The starting design was an 80-residue helical minibinder that laid its first helix along its target, the large ribosomal subunit protein uL30m from Ostreococcus, while its second helix reached a neighbouring strand. Every structure and outcome here came from computational prediction, and none was measured in a laboratory.

Target: MSHLLVTLRRGTAGKPKTILQTLSALGLRKTRDARIVPNDAGARGKLNQVKHLVSVETLEDAERRVEALAKKRALRTPIVSEH

Starting design: SVEDEFDEAYDEAELVLLRLYKVLIEKENAREERRAQRKFRRIGRKGARARGRRRRRRLIRELRELKYEMEQLMARLERQ

Computed backbone of the complex, before any changes:
Amino acid sequence: MSHLLVTLRRGTAGKPKTILQTLSALGLRKTRDARIVPNDAGARGKLNQVKHLVSVETLEDAERRVEALAKKRALRTPIVSEH
Amino acid sequence: SVEDEFDEAYDEAELVLLRLYKVLIEKENAREERRAQRKFRRIGRKGARARGRRRRRRLIRELRELKYEMEQLMARLERQ
Repeated sequence: MSHLLVTLRRGTAGKPKTILQTLSALGLRKTRDARIVPNDAGARGKLNQVKHLVSVETLEDAERRVEALAKKRALRTPIVSEH
Repeated sequence: SVEDEFDEAYDEAELVLLRLYKVLIEKENAREERRAQRKFRRIGRKGARARGRRRRRRLIRELRELKYEMEQLMARLERQ
């Protein structure tokens, strides 16, 4: 079974109660909160309701993204202060 | 810089966390999954609010400690 990494990207101020209830059911309260959810119809239904506020990646895609960032940072030449 | 060092430690810990998720999902260990996720997110939020080099260096240490803890857990689970 595949899993999804869901991250809250936008603030919740001024959103309808239904949107806030869906975010709470997903375990997302503050910007940058993230949860792993199973990729099933129930989870996709909730995510569709809040898709404008969250980013969704498969767990595999999230791993590849972070691995690429870590590799890019490891290739940076250290900068020693000139001053 | 300390900001670059924090970002590096954050990404390294996140990569280990994502790999740990795969193991924990396979083992159906939701408790450890939620615990690791909460610890990582707490450090990230403190990092977003941190001002000053001393506070950021403390958070870098916390990230490295968390990474080590997750690696140890993953190694332990793989021996089962």

The first helix paired its acids with target Arg73 and Arg76, rested against target Val66, and offered basic side chains to target Glu63 and Glu67. Each variant was built on the incumbent, the best design so far.

The first variant was Asp11Thr/Arg41Ser. Binder Asp11 had formed a salt bridge with target Arg73, and Arg41 had grazed target Arg32. It scored below the starting design. No reliable pose emerged, so the lost charge pair was only a possible cause.

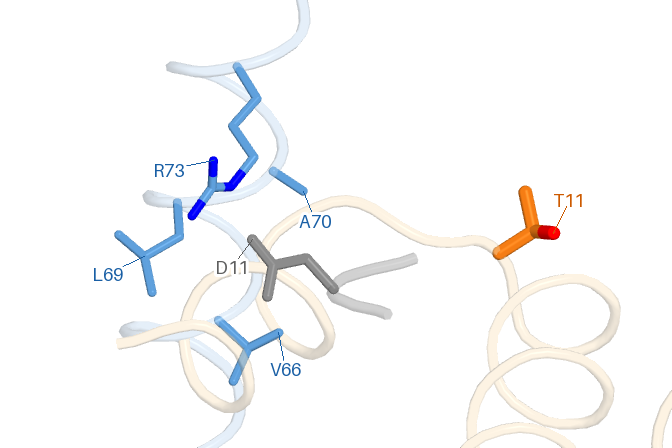
Asp11Thr overlaid on the earlier pose near target Val66, Leu69, Ala70 and Arg73, with the old side chain gray, the new one orange and target residues blue. In every panel, a dashed line is a polar contact in that particular model; a bond that most other predictions lack is treated as absent in the text.

Tyr21Leu/Lys22Met replaced a ring lying against target Ile36 and Leu59 and a lysine paired with target Glu63. This was expected to be a weaker binder. Its placement was uncertain, and either loss could have mattered.

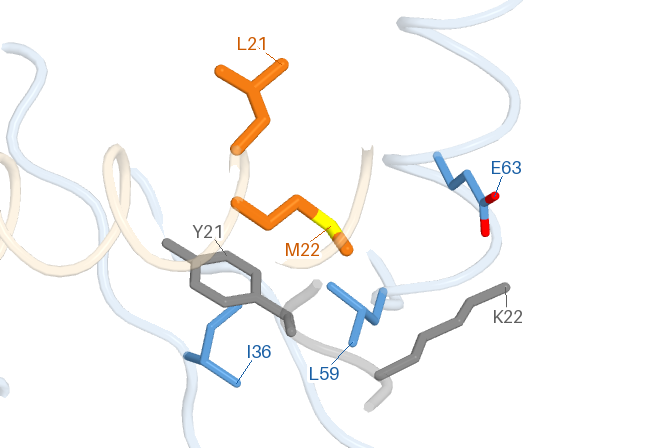
Tyr21Leu/Lys22Met overlaid on the earlier pose, beside target Ile36, Leu59 and Glu63.

Glu14Asp/Tyr21Asp shortened a side chain resting on target Val66 and exchanged that same ring for an acid. By the model, binding became less likely. There was no dependable pose, though a carboxylate would plausibly suit the nonpolar patch poorly.

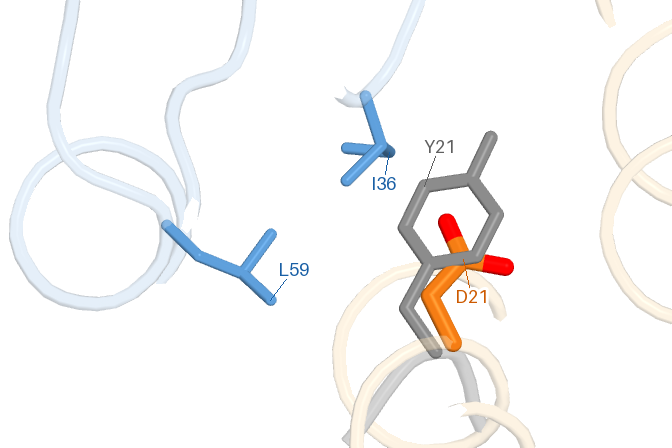
Tyr21Asp overlaid on the earlier pose, beside target Ile36 and Leu59.

In Asp7Glu/Ala48His, the old aspartate had bridged to target Arg73, and the alanine had brushed target Arg32. The pair was predicted to stabilize the complex and was carried forward. Glu7 hardly reached Arg73, but His48 lay against Arg32 and hydrogen-bonded to it, while binder Arg41 settled on target Asp33. The gain may have come from this fuller engagement of the second helix.

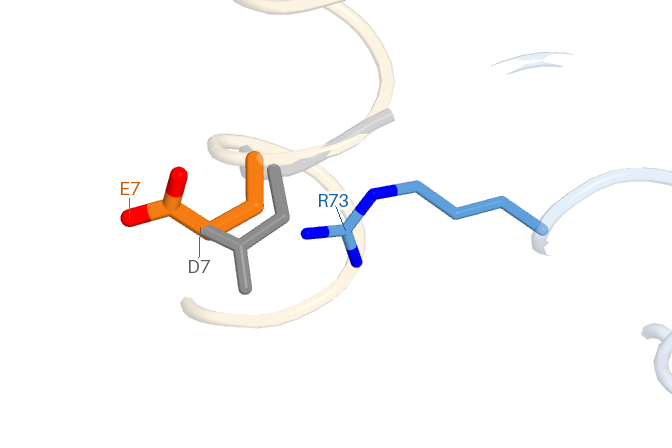
Asp7Glu beside target Arg73.

Asp11Thr/Glu14Gln neutralized two acids, one paired with target Arg73 and one lying on target Val66. It scored far below the incumbent. Without a trustworthy pose, contacts could not explain the drop.

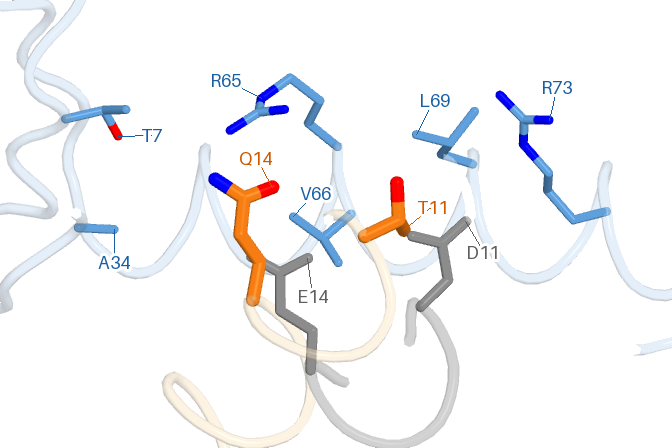
Asp11Thr/Glu14Gln among target residues including Arg65, Val66, Leu69 and Arg73.

Next came Glu8Leu/Gln37His. The glutamate had skimmed target Arg73, while the glutamine had hydrogen-bonded to target Arg35 and the backbone of target Ala34. Expected to be a stronger binder, this became the incumbent. Leu8 nestled against target Ala70, Arg73 and Ala74, and His37 kept the backbone bond while resting on Ala34. Leucine probably suited the small alanines and the arginine's hydrocarbon stem, though neither change was tested alone.

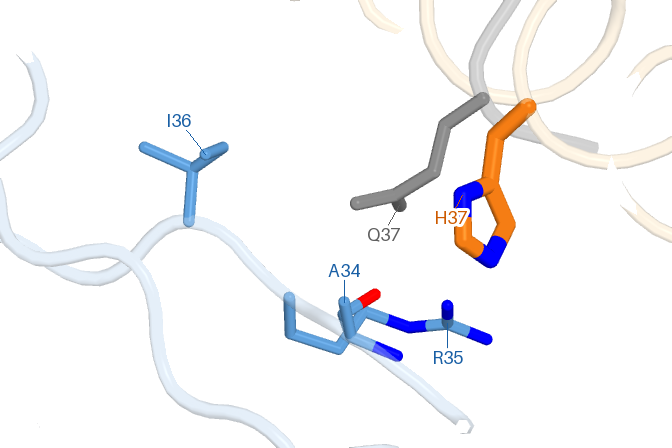
Gln37His beside target Ala34, Arg35 and Ile36.

Asp11Thr/Leu17Tyr altered an aspartate that now touched target Leu69 and Ala70 as well as Arg73, and a leucine with no lasting contact. The variant scored above the incumbent and replaced it. Thr11 kept the packing and hydrogen-bonded to Arg73, Tyr17 just reached target Ile36, and binder Glu7 gained a bridge to target Arg76. Since Thr11 had appeared in two losing variants, its value apparently depended on the surrounding changes.

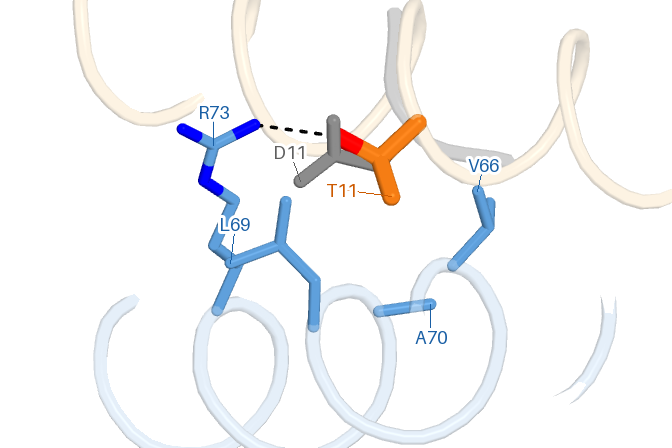
Asp11Thr beside target Val66, Leu69, Ala70 and Arg73.

Lys39Ala/Glu69Gln removed charges from the binder's second and third helices, neither in steady contact with the target. The model made this variant far less likely to bind and gave it no firm placement. Interface contacts offered no explanation; perhaps the binder's own fold was affected.

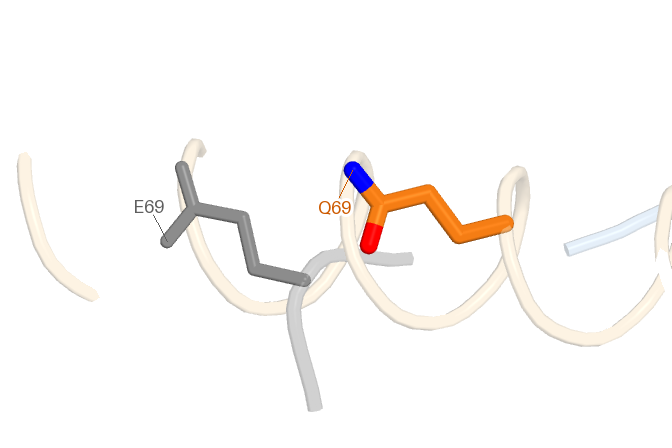
Glu69Gln overlaid on the earlier pose, with no target residue near enough to draw.

With Arg19Glu/Tyr21Val, the arginine had bridged to target Glu63 and Glu67, and the tyrosine had covered target Ile36 and Leu59, also bonding to the Ile36 backbone. The changes were predicted to destabilize the complex greatly. Glu19 now sat against Glu63, and Val21 touched only Ile36. Turning attraction into repulsion was a likely cost.

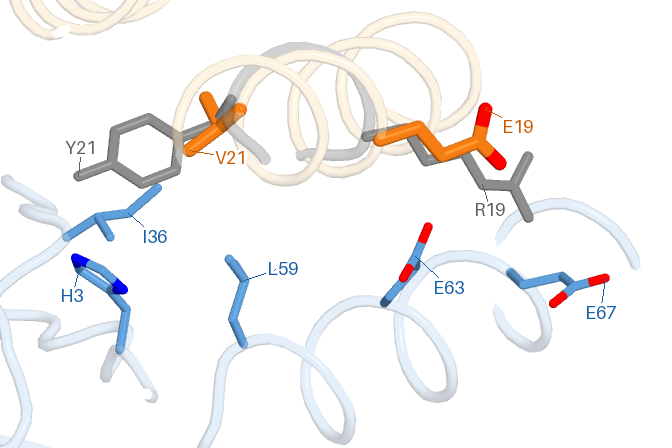
Arg19Glu/Tyr21Val beside target His3, Ile36, Leu59, Glu63 and Glu67.

Lys22Tyr/Arg64Thr replaced a lysine that lay on target Leu59 and paired with target Glu63, plus an arginine outside the interface. A much weaker binder was expected. Tyr22 kept Leu59 and bonded to the backbone of target Glu60, while Thr64 stayed unengaged. A neutral ring may have been a poor substitute for positive charge beside these acids.

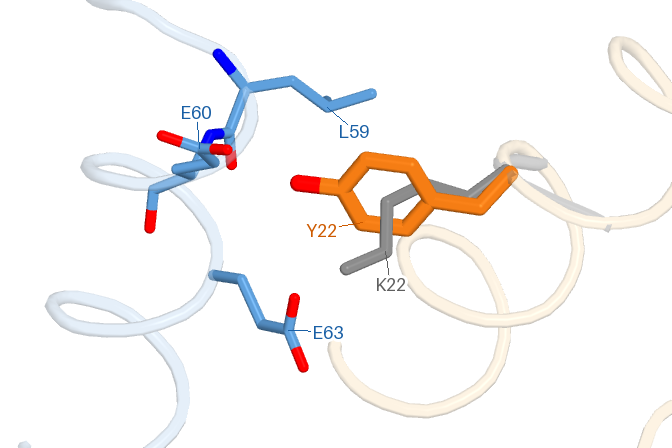
Lys22Tyr beside target Leu59, Glu60 and Glu63.

In Arg41Ala/His48Arg, the outgoing arginine had sat near the similarly charged target Arg35, and the histidine had rested on target Arg32. Binding was more likely, by the model, and both changes stayed. Ala41 made no lasting contact, while Arg48 kept the packing and paired with target Asp33, which binder Arg45 released. Relief of repulsion and a better-placed bridge could both have helped.

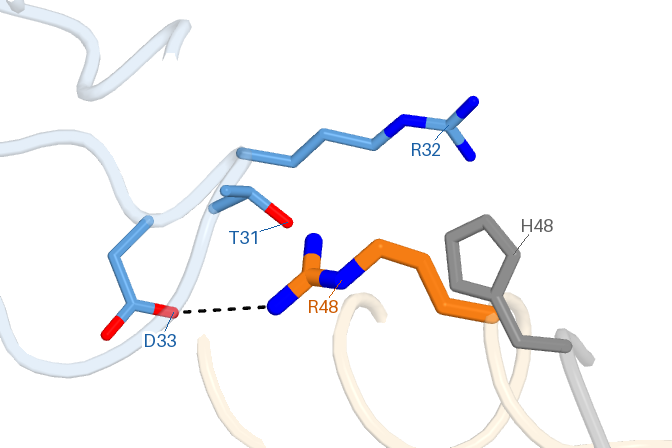
His48Arg beside target Thr31, Arg32 and Asp33.

Glu5Asp/Tyr21Ala shortened an acid with no steady partner and removed the ring, by then resting only on target Ile36. It scored above the incumbent and took its place. Asp5 remained free, Ala21 scarcely met Ile36, and binder His37 regained its bond to the target Ala34 backbone. These contacts explained little, but the ring seemed dispensable here, so earlier losses at this position may have reflected the replacement, its companion change or the background.

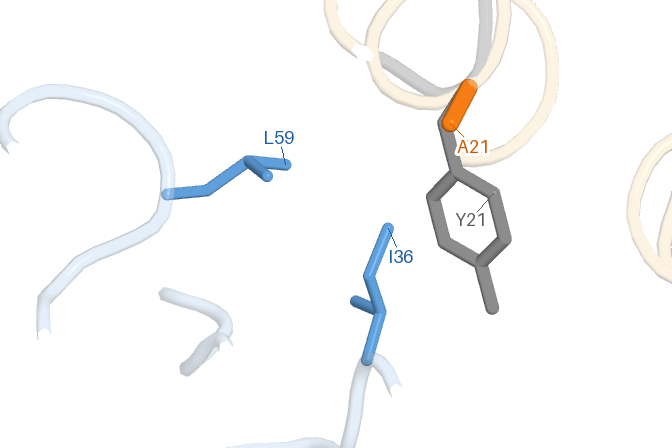
Tyr21Ala beside target Ile36 and Leu59.

Leu15His/Leu18Phe exchanged two leucines, the first on target Val66 and Glu67, the second on target Ala62 and Val66. Together the changes were predicted to destabilize the complex. Phe18 spread further, adding target Leu5, Leu59 and Glu63, but His15 lost Val66 and binder Arg19 lost its salt bridges. The wider packing apparently failed to compensate.

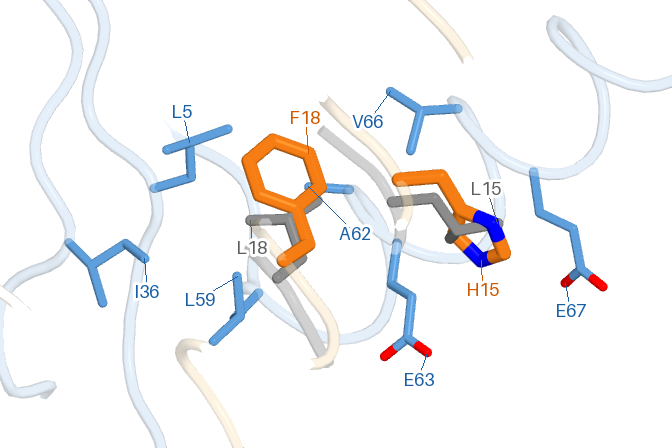
Leu15His/Leu18Phe among target residues including Leu59, Ala62, Glu63, Val66 and Glu67.

For Thr11Gln/Ile25Gln, the threonine had touched target Leu69 and Ala70 and bonded to target Arg73, while the isoleucine had leaned on target His3. This variant scored well below the incumbent. Gln11 and Gln25 bonded to the target backbone at Ala70 and Ile36 respectively, but binder Asp4 and Glu7 lost their bridges to target Arg76, which were perhaps worth more.

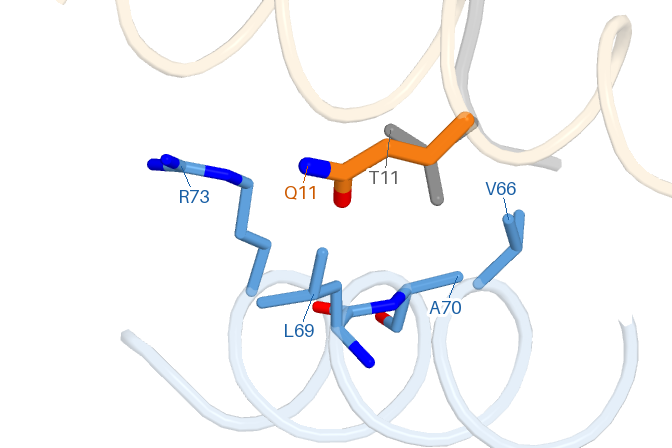
Thr11Gln beside target Val66, Leu69, Ala70 and Arg73.

Leu15Met/Arg19Phe replaced the leucine on target Val66 and Glu67 and the arginine bridging target Glu63 and Glu67. The result was expected to be a far weaker binder. Met15 kept only Glu67, and Phe19 lay on Glu63 with no charge to offer, again suggesting that this acidic patch favored a cation.

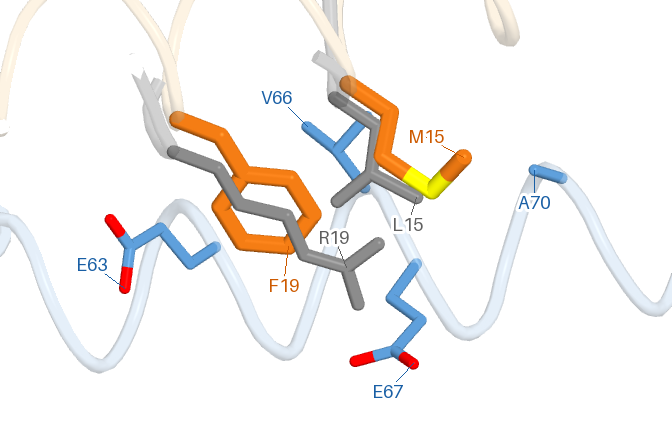
Leu15Met/Arg19Phe beside target Glu63, Val66, Glu67 and Ala70.

Thr11Gln/Leu15Ile revisited the threonine bonded to target Arg73 and the leucine on target Val66 and Glu67. By the model, it was much less likely to bind. Ile15 preserved those contacts, while Gln11 again bonded to the target Ala70 backbone and binder Asp4 again switched from target Arg76 to Arg73. The repetition hinted that the longer glutamine shifted this end of the helix.

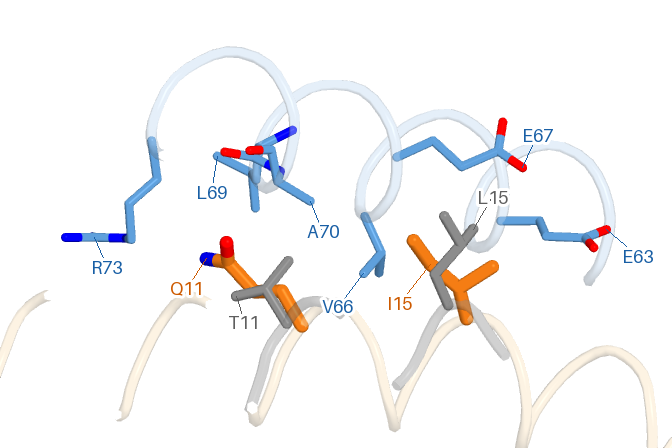
Thr11Gln/Leu15Ile among target residues including Val66, Glu67, Leu69, Ala70 and Arg73.

The best design overall was therefore the incumbent established by Glu5Asp/Tyr21Ala. It carried Glu5Asp/Asp7Glu/Glu8Leu/Asp11Thr/Leu17Tyr/Tyr21Ala/Gln37His/Arg41Ala/Ala48Arg and scored far above the start, with a confidently predicted interface.

Final design: SVEDDFELAYTEAELVYLRLAKVLIEKENAREERRAHRKFARIGRKGRRARGRRRRRRLIRELRELKYEMEQLMARLERQ

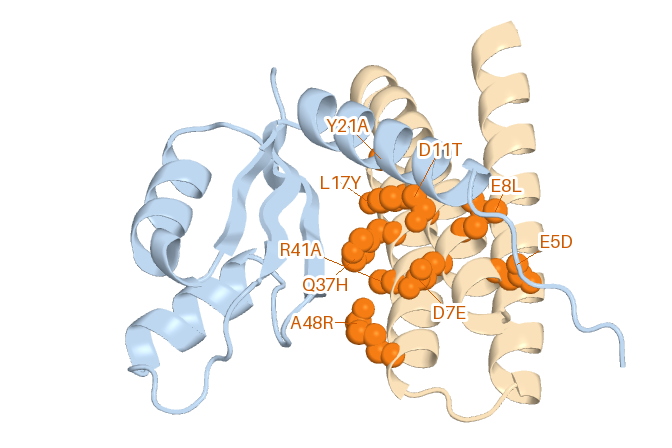
The final complex, with the target pale blue, the binder pale orange and side chains that differ from the start as orange spheres.

The predictions favored a first helix that matched the target's charges at both ends: acids at binder positions 4 and 7 for target Arg76, arginine at 19 for target Glu63 and Glu67, and lysine nearby at 22. Between them, they favored leucines at 8, 15 and 18 and a compact threonine at 11, covering the target helix from Ala62 to Ala74. Along the target's strands, binder Tyr17 met Ile36, binder Ile25 met His3, binder His37 bonded to the Ala34 backbone and binder Arg48 lay on Arg32, while alanine sufficed at 21 and 41.

Because changes came in pairs, the cautions remained inferences. The predictions disfavored removing positive charge at binder positions 19 or 22, placing glutamine at 11, replacing Glu14 or Leu15, and neutralizing the outlying Lys39 and Glu69 together. Extra packing or backbone hydrogen bonds were not favored when they cost the salt bridges to target Glu63, Glu67 or Arg76.